# Minibinder variants against stage VI sporulation protein F

The target was stage VI sporulation protein F from Paenibacillaceae.

Target sequence: MSKDVLNSIKNKTGKTISPNQVNKLASGVSPSTVSNEAQLRQLIKQVSAMAKVPVSESTINEIVKAVKSSGMNPNNMETLMKMMMKK

Starting binder sequence: SEALEALLADFRRLVREVRARARTPRQRFASTFAAGLLYFLRFLSLPDVPRRDRERVTRYMLRFFLSPRPPQ

Backbone model:
Amino acid sequence: MSKDVLNSIKNKTGKTISPNQVNKLASGVSPSTVSNEAQLRQLIKQVSAMAKVPVSESTINEIVKAVKSSGMNPNNMETLMKMMMKK
Amino acid sequence: SEALEALLADFRRLVREVRARARTPRQRFASTFAAGLLYFLRFLSLPDVPRRDRERVTRYMLRFFLSPRPPQ
């Protein structure tokens, strides 16, 4: 593994991500995805593959903790969606 | 800091674009969450961000993609 490979990883991680790529990920996201740790971990792995950013189990655990610390839970899901709509 | 600012600017652009395409509240939430997660992972891959700045940016990005309105 040389610095050419590291530069390729940086270039790919800096690449512009299209709305279409995001919509593919979003099709698998539901209120249960955010509240269900197993579904959240699966989503993180899919995002890692698309972003071409390697993700360790330690990093996945940090992301899960961060999502949970934001107050995400099934009781708040509808409220959060309404807030994102800004009705 | 230059890399961080560029990443945040690109993140704001992407969120704006996916929200403009969303047809339903579920699509808007799902696409914003996916975008936030993508750029959160890109942020974690930055090699020269101090741990304190990582924590601040983490809270910022979580607020942003879980918020009903984009941060300014």

All structures and binding outcomes here were computed, not measured.

## Step 1: R19→M

The R19→M variant's affinity was estimated to be close to that of the starting design, which remained the parent sequence. On binder helix 1, the arginine had only grazed target M84, and methionine found no lasting partner. The pose shifted, but this position seemed to contribute little.

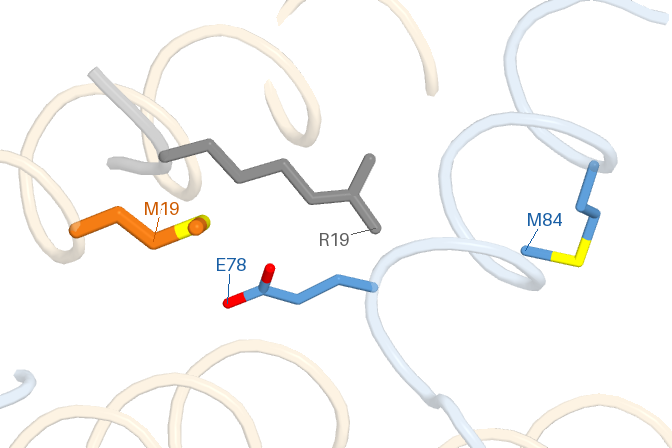
R19→M, with the old side chain in gray, the new one in orange, and target E78 and M84 in blue. Dashes in these pictures mark polar contacts in a single prediction; only those that persist from model to model count as bonds in the text.

## Step 2: A30→M

For binding to the target, A30→M was predicted to be detrimental. The alanine, on binder helix 2, sat against target A26 and V29. The variant could not be placed reliably, but a long side chain may have crowded this close approach.

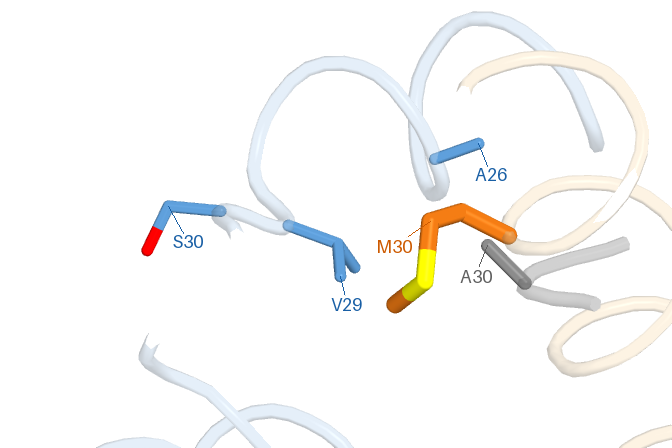
A30→M beside target A26, V29 and S30.

## Step 3: A30→L

According to the model, A30→L likely diminished binding. Again no dependable pose emerged. Leucine, though suitably nonpolar, was probably too bulky for the space beside target A26 and V29.

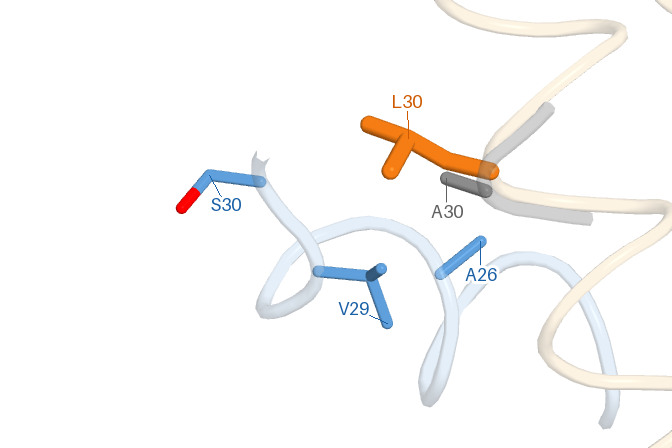
A30→L, laid onto the parent's pose, with target A26, V29 and S30.

## Step 4: A30→I

The A30→I variant was predicted to associate less readily than the parent sequence. Its placement was also uncertain. Three differently shaped hydrophobic residues had now lost to alanine, suggesting a size limit against target A26 and V29.

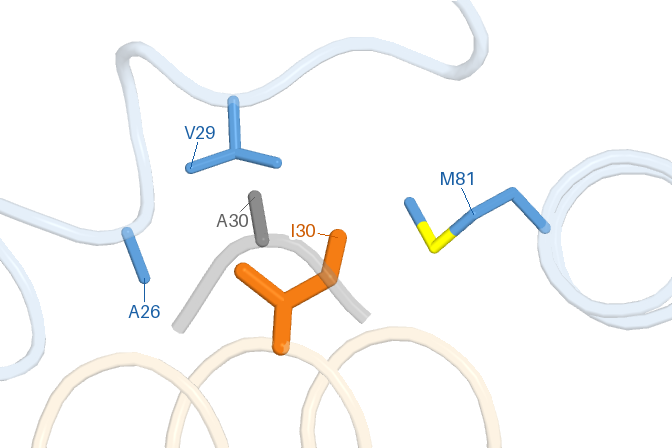
A30→I with target A26, V29 and M81.

## Step 5: L41→E

Given L41→E, the variant was expected to fall short of the parent sequence in binding. The leucine, on helix 2, had nestled among target V47, S48 and V55. No convincing complex resulted, plausibly because burying a carboxylate between valines is costly.

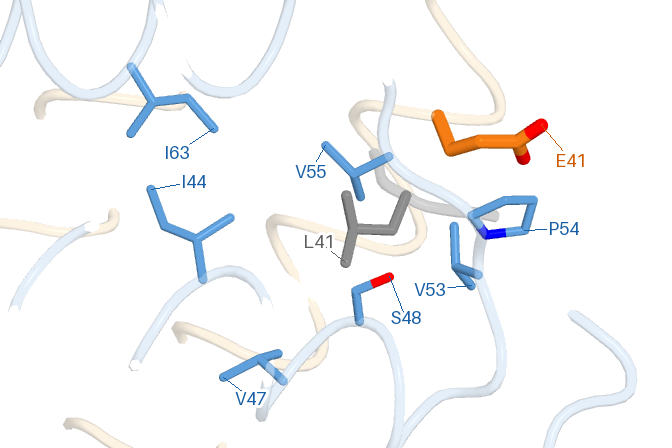
L41→E among target residues including V47, S48 and V55.

## Step 6: L38→R and L66→M

With L38→R and L66→M together, affinity was estimated to be lower than that of the parent sequence. Binder L38, on helix 2, had contacted target I17, L25, V47, M50 and A51, while L66, on helix 3, met target M72. The new pose was unresolved. A charge in that broad hydrophobic patch seemed the likelier culprit, but neither mutation was tested alone.

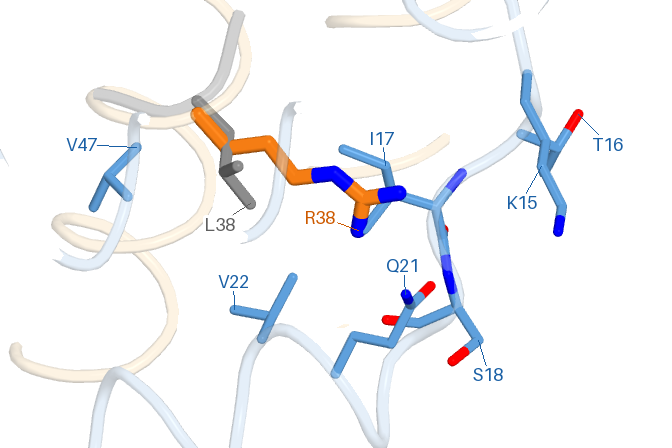
L38→R, laid onto the parent's pose, near target I17, V22 and V47.

## Step 7: L14→Y

L14→Y was computed to be detrimental to binding. On helix 1, the leucine had rested on target I17 and V22. Tyrosine's hydroxyl may have suited these nonpolar neighbours poorly, though there was no trustworthy pose to check this against.

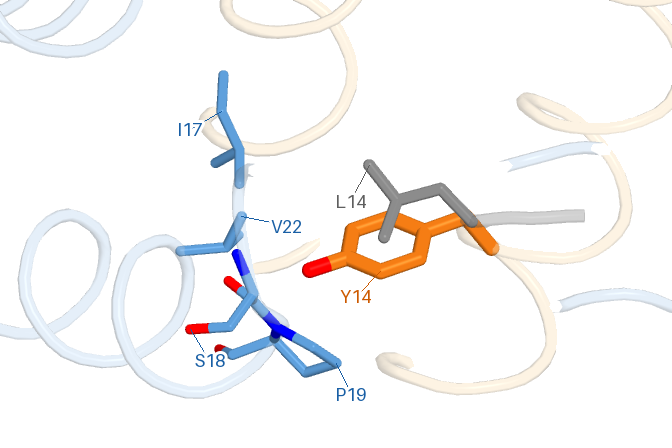
L14→Y with target I17, S18, P19 and V22.

## Step 8: R69→I

By the model's account, R69→I likely had no effect on binding, and the parent sequence stayed. This loop arginine had no persistent target partner, so there was presumably little to lose. Where the isoleucine lay remained uncertain.

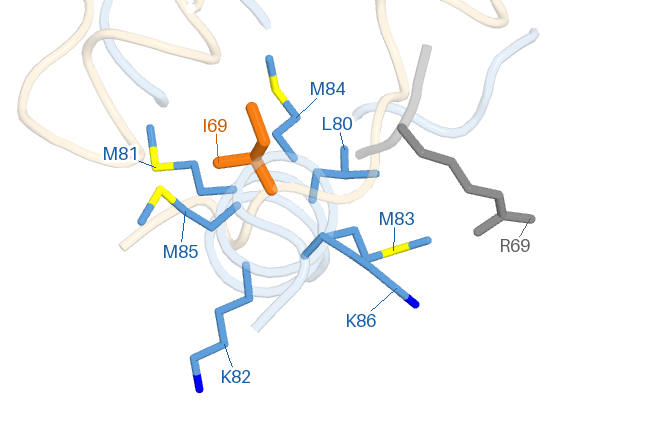
R69→I, laid onto the parent's pose, with target L80 through K86.

## Step 9: L66→R

The L66→R variant was predicted to associate more readily than the parent sequence, and replaced it. The leucine's contact with target M72 disappeared, arginine formed no stable substitute, and binder A34 lost its packing against target L25. These contacts did not explain the gain.

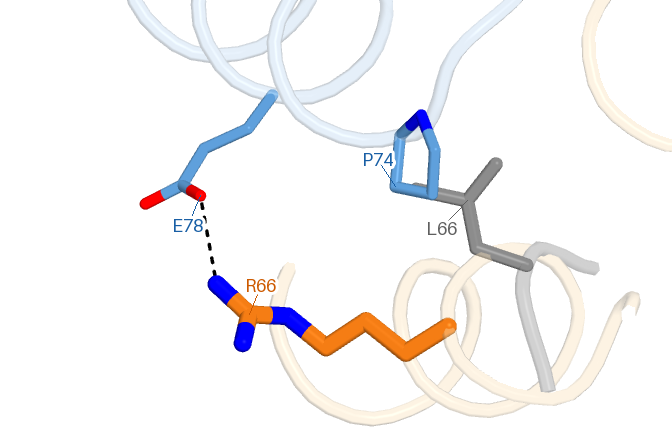
L66→R near target P74 and E78, with the old binder laid onto the new pose.

## Step 10: R42→L

Given R42→L, the variant was expected to surpass the parent sequence in binding, and the mutation was kept. The helix 2 arginine had hydrogen-bonded to the backbone of target K15 and leaned on I17; leucine met target I9 instead. In the shifted pose, binder R26, F29 and F33 gained target M81, M77 and V29, respectively, while binder L37 and L38 lost target V47 and A51. Nonpolar packing, locally or through this rearrangement, may have outweighed the hydrogen bond.

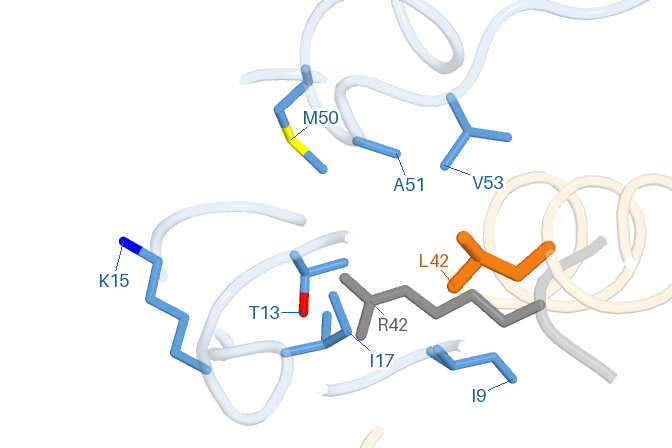
R42→L with target I9, T13, K15 and I17.

## Step 11: L14→F

The L14→F variant's affinity was estimated to be higher, making it the new parent sequence. Leucine had touched target I17, P19 and V22; phenylalanine kept the last two and reached T13 and S18. Other contacts reshuffled, with binder L7 and D10 gaining target I9 and K10, and binder Y39 losing target I17. A ring evidently fitted here, pointing to the hydroxyl as tyrosine's problem, although that test used an earlier parent.

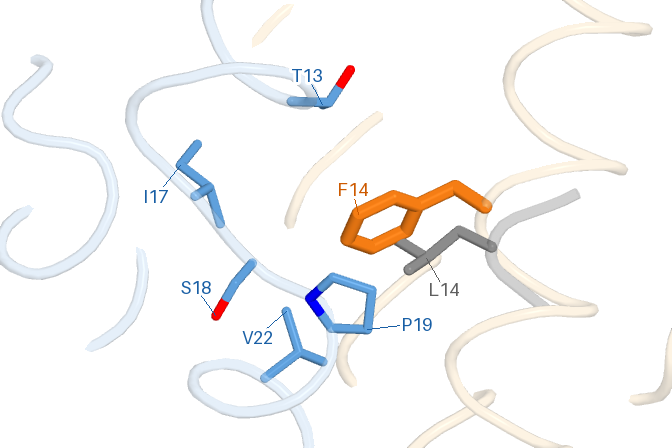
L14→F with target T13, I17, S18, P19 and V22.

## Step 12: R66→D

For binding, R66→D was predicted to be strongly detrimental. In the current parent sequence, the arginine hydrogen-bonded to the backbone of target S70, whereas aspartate merely brushed target P74. The binder shifted, gaining some contacts but losing those of its R26 and F29 with target M77, L80 and M81. A short, acidic side chain probably could not replace a long hydrogen-bond donor.

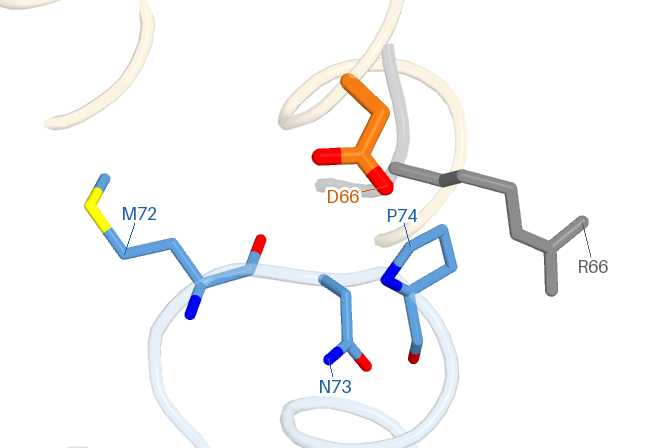
R66→D near target M72, N73 and P74, with the old binder laid onto the new pose.

## Step 13: L37→S and D53→H

The model indicated that L37→S with D53→H likely diminished binding greatly. Binder L37, on helix 2, had lain against target L43, and D53, on helix 3, had touched target M1 and hydrogen-bonded to its backbone. The variant had no reliable pose. Serine may have left a hydrophobic surface uncovered, but the two mutations' effects could not be separated.

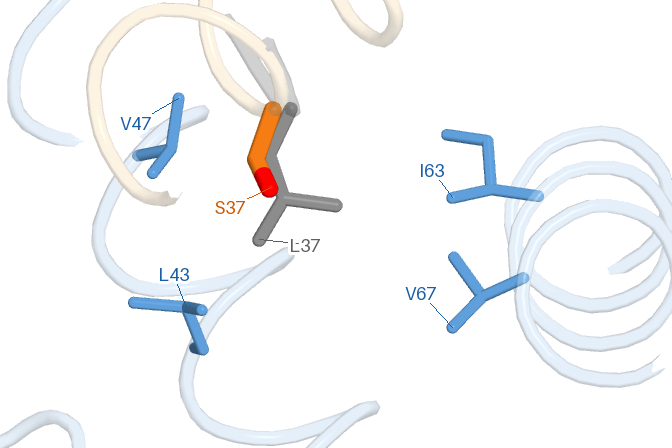
L37→S with target L43, V47, I63 and V67.

## Step 14: F40→R

The F40→R variant was predicted to associate far less readily than the parent sequence. The helix 2 phenylalanine had covered target I63 and A66, while arginine only skimmed these and E62. The nearby glutamate apparently offered too little to repay the loss of the ring's packing.

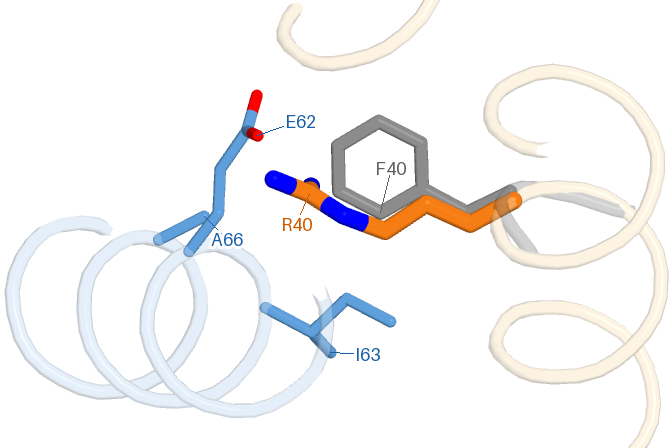
F40→R with target E62, I63 and A66.

## Step 15: L41→D

With L41→D, the variant was expected to bind less well than the parent sequence. Leucine had filled a site lined by target V47, S48, V53, V55 and I63. Aspartate hydrogen-bonded to S48 and retained I63 but lost the valines. As with glutamate, an acid seemed ill suited to this largely greasy pocket.

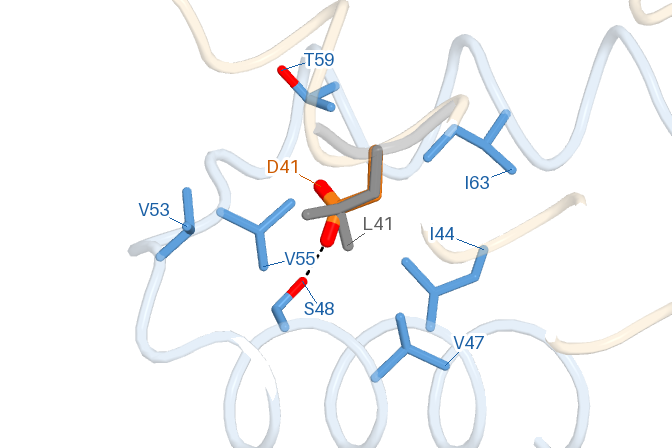
L41→D among target V47, S48, V53, V55 and I63.

## Step 16: Y39→M

The Y39→M variant's affinity was estimated to be far lower than that of the parent sequence. From helix 2, tyrosine had pressed against target I9 and T13 and hydrogen-bonded to the latter. Methionine held no contact, and the pose moved, separating binder F14 from target T13 too. The ring, the hydroxyl or both may have steadied this region.

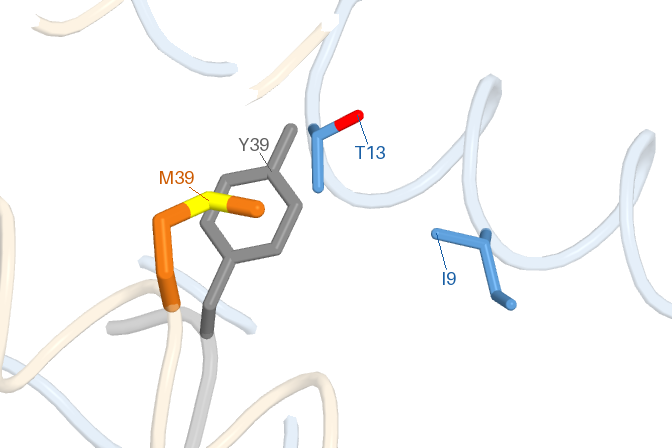
Y39→M with target I9 and T13.

## Step 17: A34→V and P68→L

Together, A34→V and P68→L were predicted to benefit binding, and both were kept. On helix 2, alanine had scarcely reached target V22, L25 and A26; valine settled against V22, A26 and L43. Binder P68 had touched target M72, whereas leucine had no regular partner. Among other changes, binder F29 traded target M77 for V34, and binder L37 regained target V47. Better filling by valine was a plausible explanation, but neither mutation was isolated.

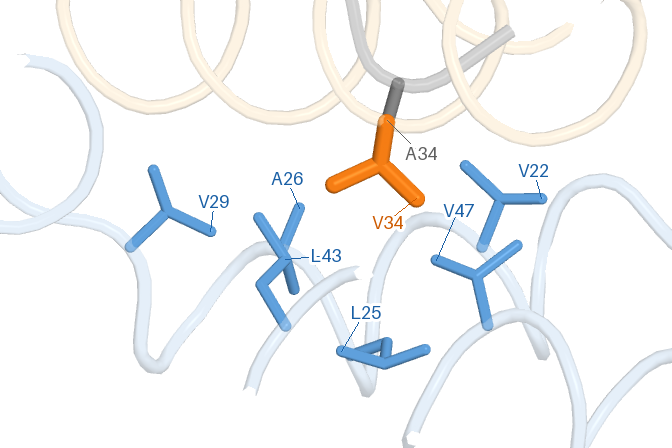
A34→V with target V22, L25, A26 and L43.

## The resulting design

The best design combined L14→F, A34→V, R42→L, L66→R and P68→L, and was predicted to bind far better than the start, through a confidently modelled interface.

Final sequence: SEALEALLADFRRFVREVRARARTPRQRFASTFVAGLLYFLLFLSLPDVPRRDRERVTRYMLRFFRSLRPPQ

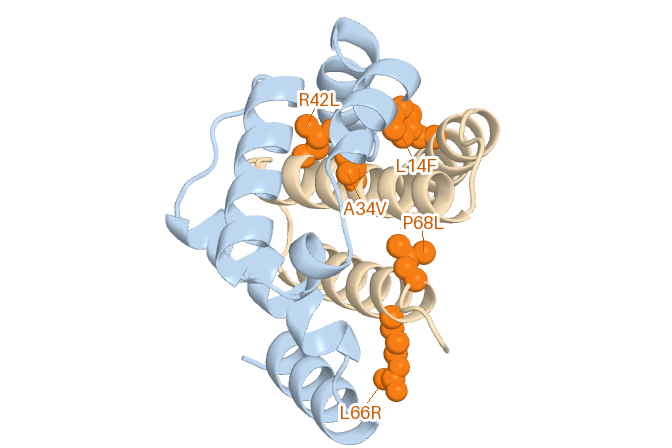
The final complex, with the target pale blue, the binder pale orange, and side chains differing from the start as orange spheres.

## What this target wants from a binder

The predictions favored a hydrophobic face on binder helix 2, where F33, V34, L37, L38 and L41 covered a target surface including V22, L43, V47 and V55. Alongside, they favored aromatic binder residues: F40 against target I63 and A66, Y39 against target T13, and F14 against target P19 and V22. Position 30 did best as a small alanine. Leucine was preferred to arginine at 42, despite lacking a firm contact in the final complex, and arginine to leucine or aspartate at 66, beside target S70.

The substitutions to avoid were bulky residues at 30, acids at 41 or 66, arginine at 40, methionine at 39 and tyrosine at 14. Serine at 37 and arginine at 38 also looked unfavorable, though each was seen only alongside another mutation.